# A minibinder against the ribonuclease P protein component from Acidimicrobiia

A phenylalanine stands out in this arginine-rich site on the Acidimicrobiia ribonuclease P protein component: two helices and a long loop of the starting 81-residue minibinder all meet at its ring. Every structure and outcome here is predicted, and none rests on a binding measurement.

Target sequence: MIWSIRERRAFEQLVRRGSRVRTTTLWCTYALDPAASPPRVAFSIGRAVGPAVVRNRVRRRLRAIVTQLELPPGWWLVGARPTVRKHTFDTLQGEVRSLMEQAR

Starting binder: QEFDEEDSEEEVRRFAALLASSYRSSVREDKEPSEDDLQIYLTLFLGYARLSAGEDDGEGEIDYDSDSEEYRAFRAFLRSN

Predicted complex (target, then binder):
């Protein structure tokens, strides 16, 4: 289960103490916090990824994977580089797992 | 009282200053921020500004335009501070 980021203080925490991890097609900044349970997630998918239909597809895939893999409690900002649109669901899932392993 | 617009602008300016301070810290460590780092800073700014303006859509999605004048102005702001 995940929630959206709806508090300005989440962005302040991400700037002040956020850690950064990346994979080939994803970047991420996060701040772990046991009180932020379920995890709060925002997705950043820029217009260079493609038209809205492509961006919405990438976002739905990322949301499903993040929900299934269950991120640690905290605030999470997950972004995608343009090459993400070429990935299969399984490849993308592997990259999110890699982000989670790095975030430990 | 309803000071939303002026208070919101001041909070956004304060957050922009926080971002600039983070950028300066990275430069002092002899690390030039990558394009990813700049996109992270822009995304953080846009997310904060959206919530401050009451434009939260409840989805937590942040769209940005890396070719926009706002993006270029933000990059220049970070480098000048």
């Amino acid at each position: 289960m995940i929630w959206s980021i709806r508090e300005r203080r989440a962005f302040e925490q991400l700037v002040r103490r956020g850690s950064r991890v990346r994979t080939t097609t994803l970047w991420c900044t996060y701040a772990l916090d046991p009180a932020a349970s379920p995890p709060r997630v925002a997705f950043s998918i820029g217009r260079a990824v493609g038209p809205a239909v492509v961006r919405n597809r990438v976002r739905r895939r990322l949301r499903a994977i993040v929900t299934q893999l269950e991120l640690p409690p905290g605030w999470w900002l997950v972004g995608a580089r343009p090459t993400v649109r070429k990935h299969t669901f399984d490849t993308l899932q592997g990259e999110v797992r890699s982000l989670m392993e790095q975030a430990r | 009282q309803e000071f939303d617009e002026e208070d919101s602008e001041e909070e956004v300016r304060r957050f922009a200053a926080l971002l600039a301070s983070s950028y300066r810290s990275s430069v002092r460590e002899d690390k030039e921020p990558s394009e990813d780092d700049l996109q992270i800073y822009l995304t953080l700014f846009l997310g904060y500004a959206r919530l401050s303006a009451g434009e939260d859509d409840g989805e937590g999605e942040i769209d940005y335009d890396s070719d926009s004048e706002e993006y270029r102005a933000f990059r220049a702001f970070l480098r000048s501070n």

That phenylalanine is target Phe11. Binder helix 1 lies against it and target Val15, while helix 2 runs from target Arg20 and Trp27 toward target Arg8. The binder's loop pairs backbone to backbone with target Phe43, Ile45 and Arg47. Each mutant is made from the current lead, the best design so far, and compared with it.

## The helices and loop around target Phe11

The first mutant combines Gly47 to Ile with Leu51 to Asp in helix 2. Gly47 grazes target Phe11, while Leu51 rests against target Arg6, Glu7, Arg8 and Phe11. The predicted outcome is a greatly destabilized complex. Ile47 meets the ring, but Asp51 makes little contact. Lost leucine packing or crowding at position 47 could be responsible.

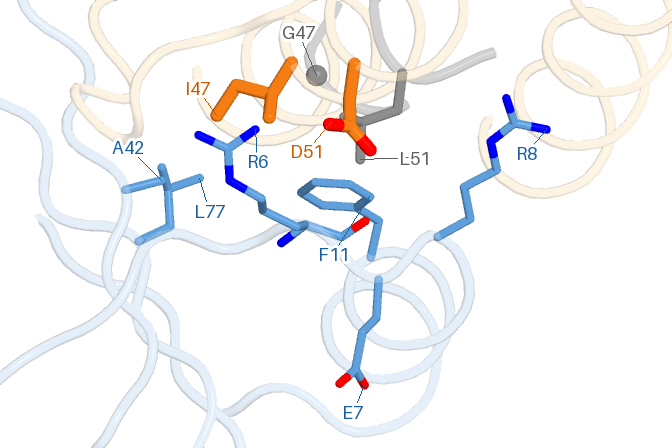
Gly47 to Ile and Leu51 to Asp near target Arg8 and Phe11, with old side chains gray, new ones orange and target residues blue. Each close-up shows one of several predicted models, with close polar atoms joined by dashes; the description keeps to bonds found in a majority of the models.

Glu61 to Tyr replaces a loop residue that forms a salt bridge with target Arg59. Our model estimates that the edit boosts binding, and this mutant becomes the current lead. Tyr61 lies against target Phe43 and Arg59 and hydrogen-bonds to target Arg63. A broad ring probably gains more from these aromatic and arginine surfaces than an exposed charge pair does.

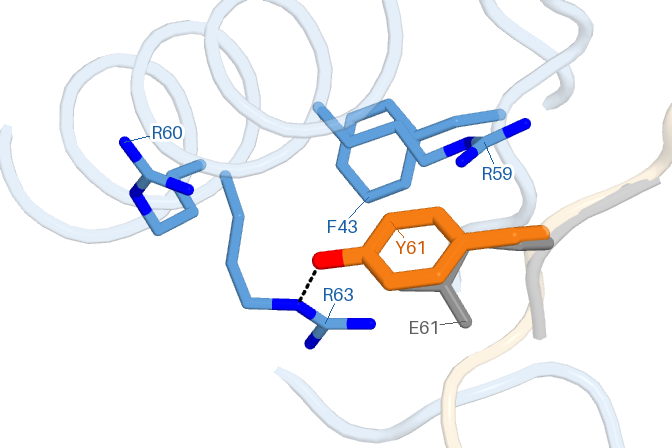
Glu61 to Tyr beside target Phe43, Arg59 and Arg63.

Next come Glu11 to Ala in helix 1 and Tyr64 to Arg in the loop. Glu11 pairs with target Arg8, and Tyr64 covers target Ile45 and Gly46. The mutant's predicted binding parallels the current lead's, so neither edit is kept. The salt bridge disappears, while Arg64 reaches target Trp27 and Ala80 and retains the backbone bond to target Arg47. The effects may be small or may cancel.

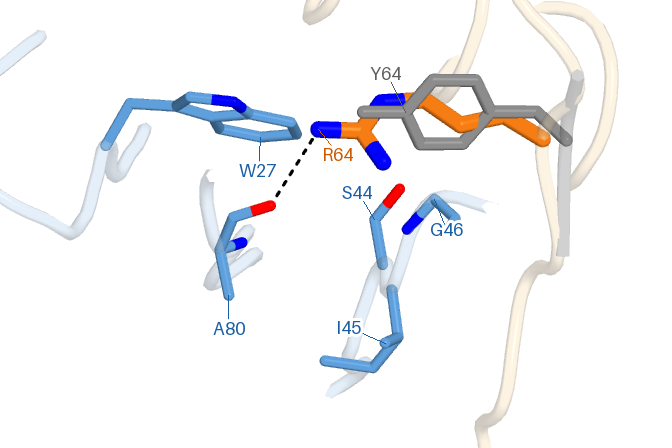
Tyr64 to Arg with target Trp27, Gly46 and Ala80.

Glu11 to Tyr changes the same salt-bridging residue, now alongside Tyr48 to Trp, where helix 2 contacts target Arg8, Phe11 and Glu12. The pair appears to have no real effect on modelled binding and is set aside. Tyr11 finds no lasting partner, while Trp48 keeps the tyrosine's neighbours and hydrogen-bonds to target Glu12. Another large aromatic seems acceptable at position 48.

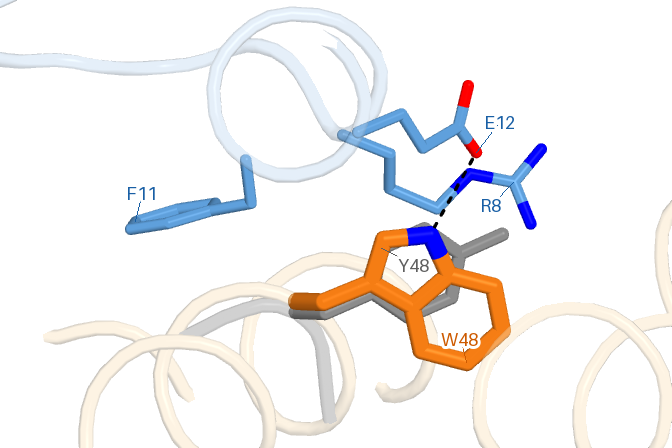
Tyr48 to Trp with target Arg8, Phe11 and Glu12.

## The loop along the target strand

Gly60 to Val adds a side chain where the loop's backbone bonds to that of target Phe43. The computed outcome is a less stable complex. Val60 only brushes the target, the backbone bond is lost, and binder Ile62 leaves target Phe11. Glycine's small size or backbone freedom likely permits the close pairing.

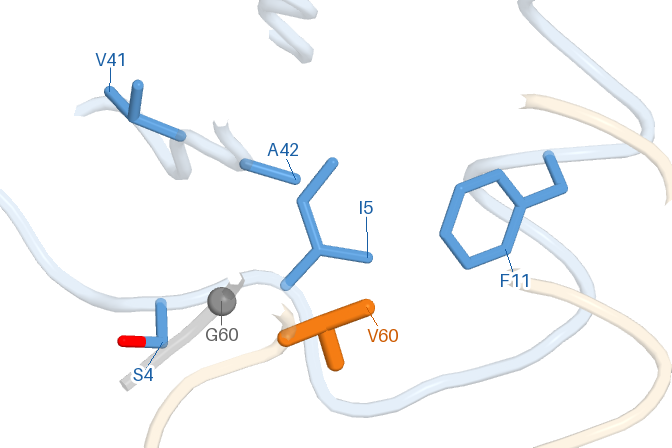
Gly60 to Val among target Ile5, Phe11 and Ala42.

Glu59 to Ile alters a loop residue with backbone hydrogen bonds to target Ser4 and Arg63 and a salt bridge to the latter. Our model estimates essentially unchanged binding, and the current lead stays. Ile59 instead bonds to the backbone of target Ile5 and leans on target Phe11. These gains may offset the contacts lost along the loop.

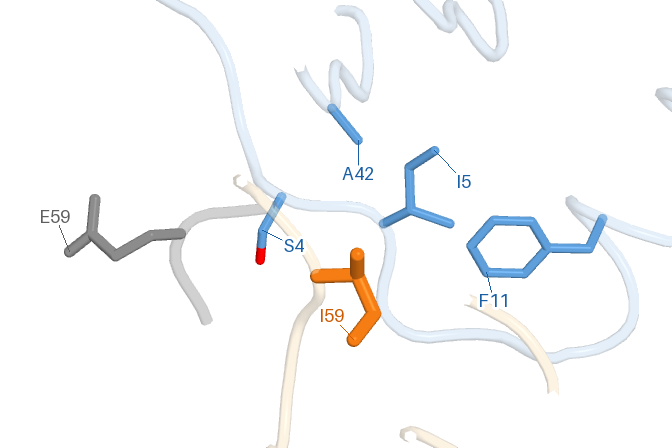
Glu59 to Ile near target Ser4, Ile5 and Phe11, with the old binder overlaid on the new pose.

Leu19 to Ile in helix 1 accompanies Tyr64 to Phe. Leu19 touches target Val15, and Tyr64 sits over target Ile45 and Gly46. In predicted binding, this mutant outperforms the current lead, and both edits carry forward. Ile19 still meets target Val15, while Phe64 keeps target Gly46 and the backbone bond to target Arg47. The contacts do not explain the gain, and neither edit can be credited alone.

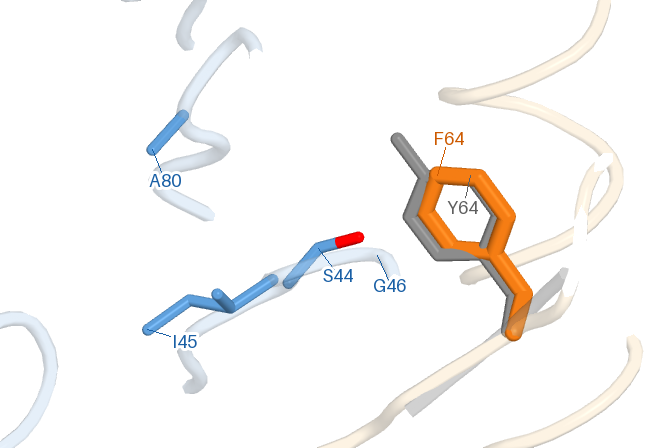
Tyr64 to Phe beside target Ser44, Ile45 and Gly46.

Glu59 to Gln and Tyr61 to Arg both fall in the loop. The Glu59 backbone bonds to target Ser4 and Arg63, and Tyr61 now engages target Ile45 and Arg59. The edits appear to impair modelled binding. Gln59 holds only target Arg63, and Arg61 brings positive charge close to target Arg59. Repulsion plausibly contributes, as may the lost backbone bond between binder Ile62 and target Ile45.

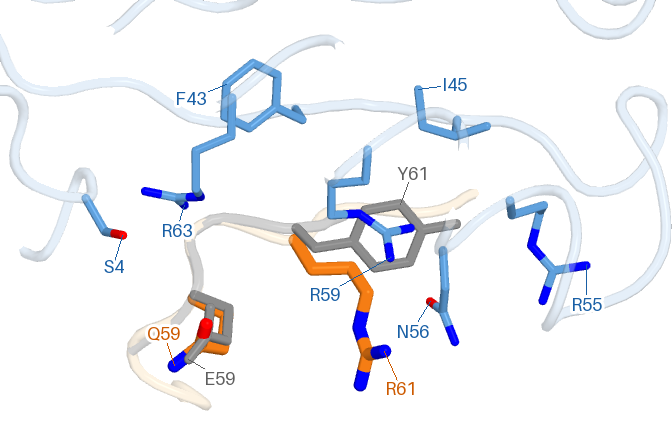
Glu59 to Gln and Tyr61 to Arg near target Ile45, Arg59 and Arg63.

Gly47 to Phe is paired with Glu59 to Tyr. Gly47 sits at the edge of target Phe11, and Glu59 links to target Ser4 and Arg63. The predicted outcome is a destabilized complex. Phe47 gains contact with target Phe11 and Ala42, but Tyr59 loses the hydrogen bonds. Bonds from both helices also vanish, suggesting that added bulk shifts their seating.

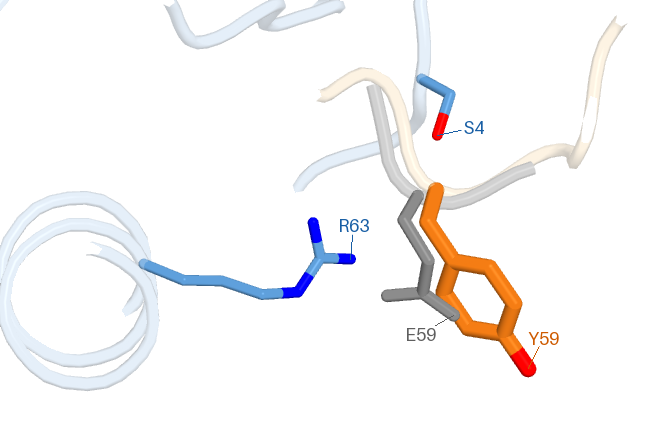
Glu59 to Tyr with target Ser4 and Arg63.

## The face of helix 2

Gln39 to Arg and Tyr41 to Glu replace residues that both pack and hydrogen-bond, with target Trp27 and Arg20 respectively. Our model estimates sharply diminished binding. Arg39 scarcely reaches the tryptophan, while Glu41 forms a salt bridge with target Arg20. The new charge pair apparently cannot replace the close fit of the original side chains.

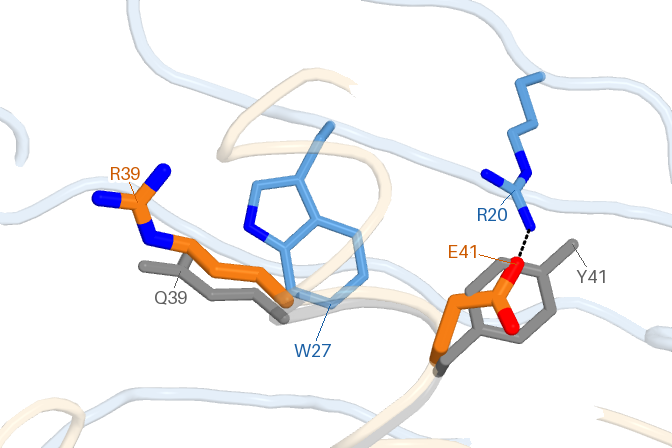
Gln39 to Arg and Tyr41 to Glu with target Arg20 and Trp27.

Gly47 to Asp comes with Tyr61 to Met. Gly47 lightly contacts target Phe11, and Tyr61 lies along target Ile45 and Arg59. The mutant underperforms the current lead in predicted binding by a wide margin. Asp47 presses on the phenylalanine, and Met61 has no stable contact. Burying a carboxylate and giving up the loop's ring could each be costly.

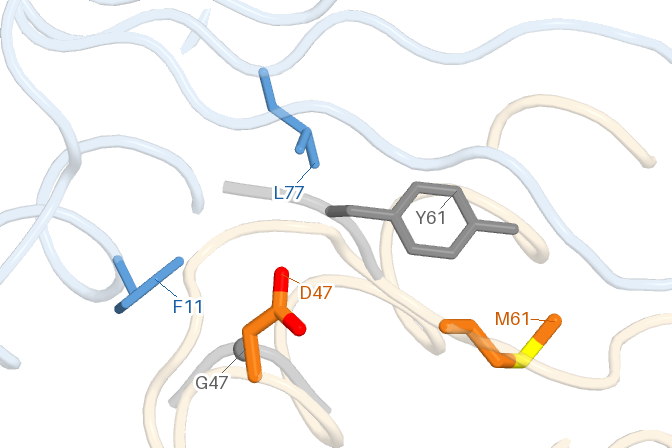
Gly47 to Asp and Tyr61 to Met with target Phe11 and Leu77, the old binder overlaid on the new pose.

Asp37 to Pro and Leu44 to Lys both sit in helix 2. Asp37 pairs with target Arg20, while Leu44 nestles among target Phe11, Leu14, Val15 and Leu77. The edits appear to impair predicted binding severely. The model cannot place this mutant reliably, so its contacts are unknown. Proline may disturb the helix, and lysine would bring charge into a hydrophobic patch.

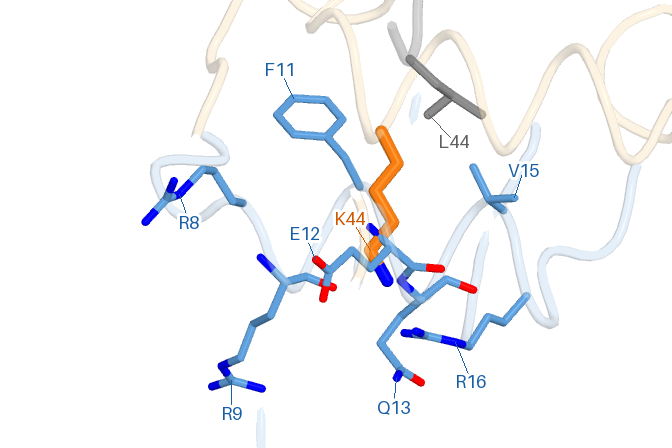
Leu44 to Lys near target Phe11 and Val15, with the mutant superimposed on the earlier design's pose.

## Helix 1 and the loop

Ser22 to Pro changes a helix 1 residue that hydrogen-bonds to the backbone of target Val15. The computed outcome is a far less stable complex. Pro22 makes no persistent contact, and binder Ile62 loses its backbone bond to target Ile45. Proline cannot donate a hydrogen bond and probably distorts the helix as well.

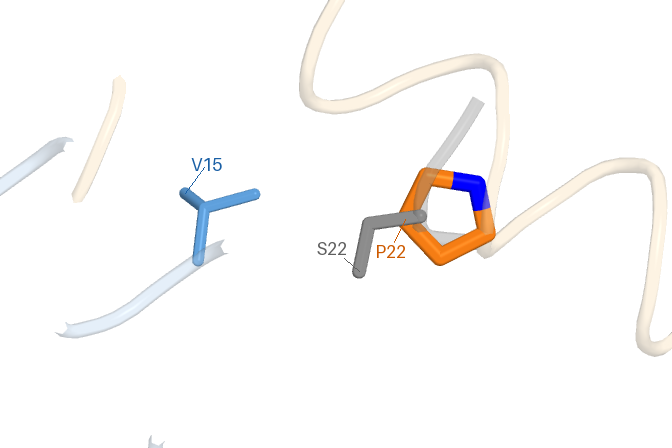
Ser22 to Pro beside target Val15.

Tyr61 to Phe removes the hydroxyl from a residue that bonds to the backbone of target Ile45 and rests on target Arg59. Our model estimates about the same binding, so tyrosine stays. Phe61 lacks that bond but contacts target Phe43, Ile45, Arg59 and Arg63. The ring therefore seems to matter more than the hydroxyl.

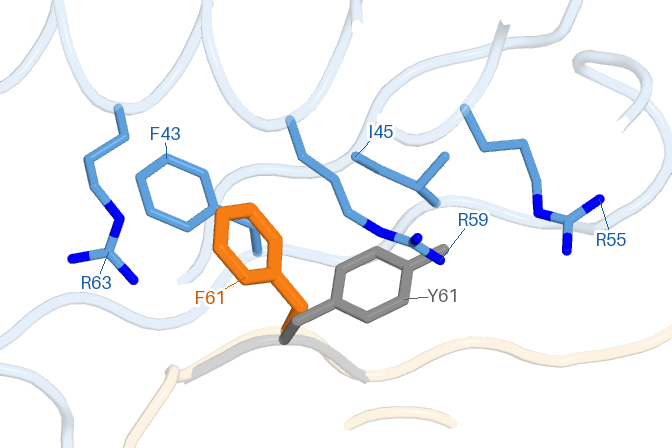
Tyr61 to Phe among target Phe43, Ile45, Arg59 and Arg63.

Ile19 to Pro is combined with Asp56 to Glu in the loop. Ile19 touches target Val15, and Asp56 forms a salt bridge with target Arg6. The mutant's expected binding falls far below the current lead's. Glu56 preserves the bridge, but Pro19 nearly loses the valine. Helix disruption is a likely cause, though the edits are not tested separately.

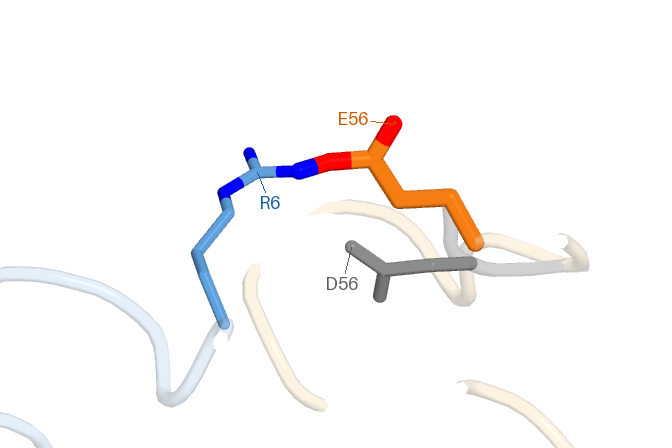
Asp56 to Glu with target Arg6.

## The tyrosines of helix 2

Tyr48 to Leu also comes with Asp56 to Glu. Tyr48 spans target Arg8, Phe11 and Glu12, and Asp56 pairs with target Arg6. Together they appear to weaken modelled binding greatly. Leu48 misses target Glu12, Glu56 has no steady partner, and binder Leu44 leaves target Phe11. Leucine may cover too little surface, although Glu56 could share the responsibility.

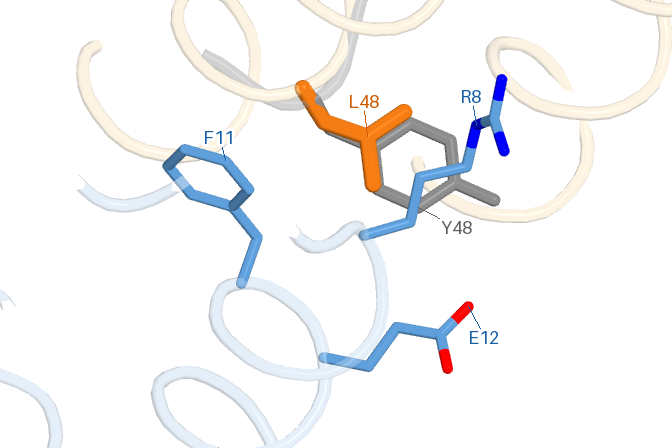
Tyr48 to Leu with target Arg8, Phe11 and Glu12.

Tyr41 to His shrinks a side chain that lies against target Arg20 and hydrogen-bonds to it. The predicted outcome is a weaker complex. His41 keeps a hydrogen bond but loses the packing, which suggests that the bond alone is insufficient.

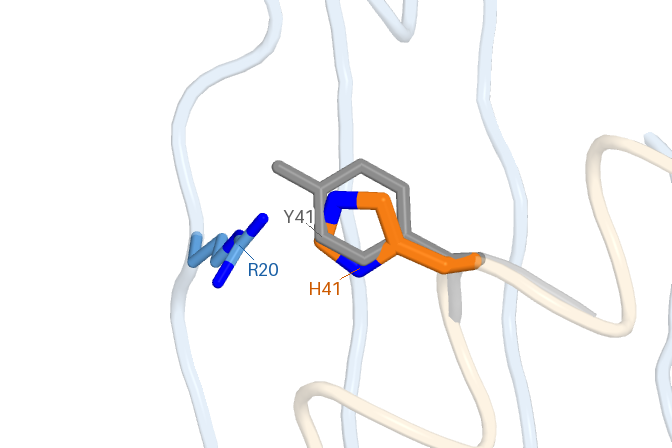
Tyr41 to His beside target Arg20.

Tyr41 to Ile gives the same partner of target Arg20 a branched aliphatic side chain. Our model estimates diminished binding. Ile41 hardly reaches the arginine. Like the histidine and glutamate mutants, this one is consistent with tyrosine supplying both a broad face and a polar tip.

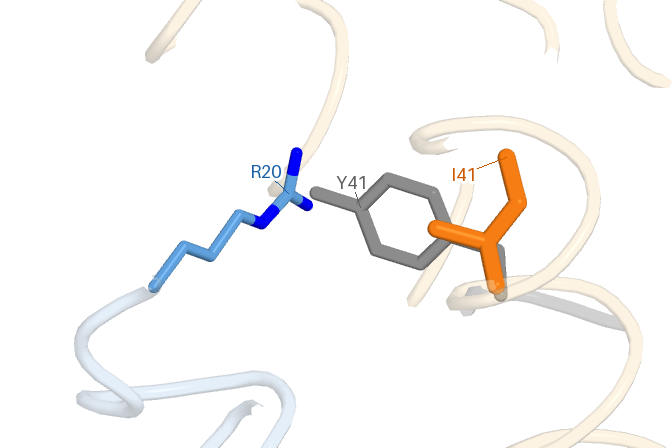
Tyr41 to Ile beside target Arg20.

## The whole interface

The best design carries Leu19 to Ile, Glu61 to Tyr and Tyr64 to Phe. Its predicted binding is far better than the starting binder's, and its interface is modelled with confidence.

Final binder: QEFDEEDSEEEVRRFAALIASSYRSSVREDKEPSEDDLQIYLTLFLGYARLSAGEDDGEGYIDFDSDSEEYRAFRAFLRSN

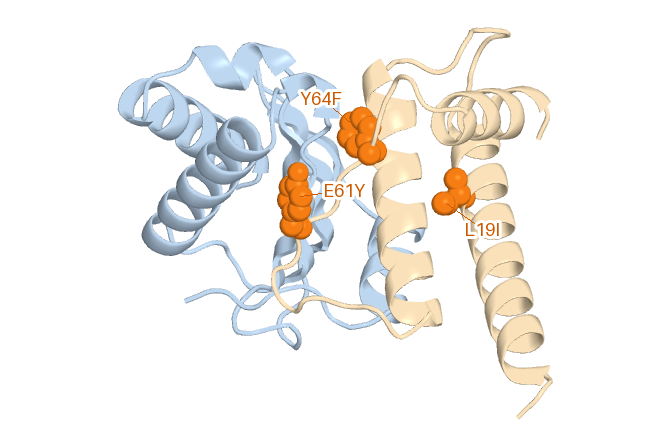
The final complex, with the target pale blue, the binder pale orange, and binder Ile19, Tyr61 and Phe64 as orange spheres.

The predictions favor a hydrophobic centre over target Phe11 and Val15, built from binder Phe15, Leu18, Ile19, Leu44 and Leu51, with a large aromatic at position 48. Beside it, they favor binder Tyr41 against target Arg20, and the best design retains hydrogen bonds from its Ser22, Gln39 and Thr43. Acidic residues meet target arginines around the rim, but at binder positions 41 and 61 a ring seems more useful than a salt bridge.

In the binder's loop, the predictions favor backbone pairing with the target, supported by Gly60 and Ile62, with tyrosine or phenylalanine at position 61. Phe64 is favored together with Ile19.

They disfavor proline in the binder's contacting helices and valine at position 60. On the weaker evidence of paired edits, they also argue against enlarging binder Gly47, putting charge into the hydrophobic centre, and facing target Arg59 with another positive side chain.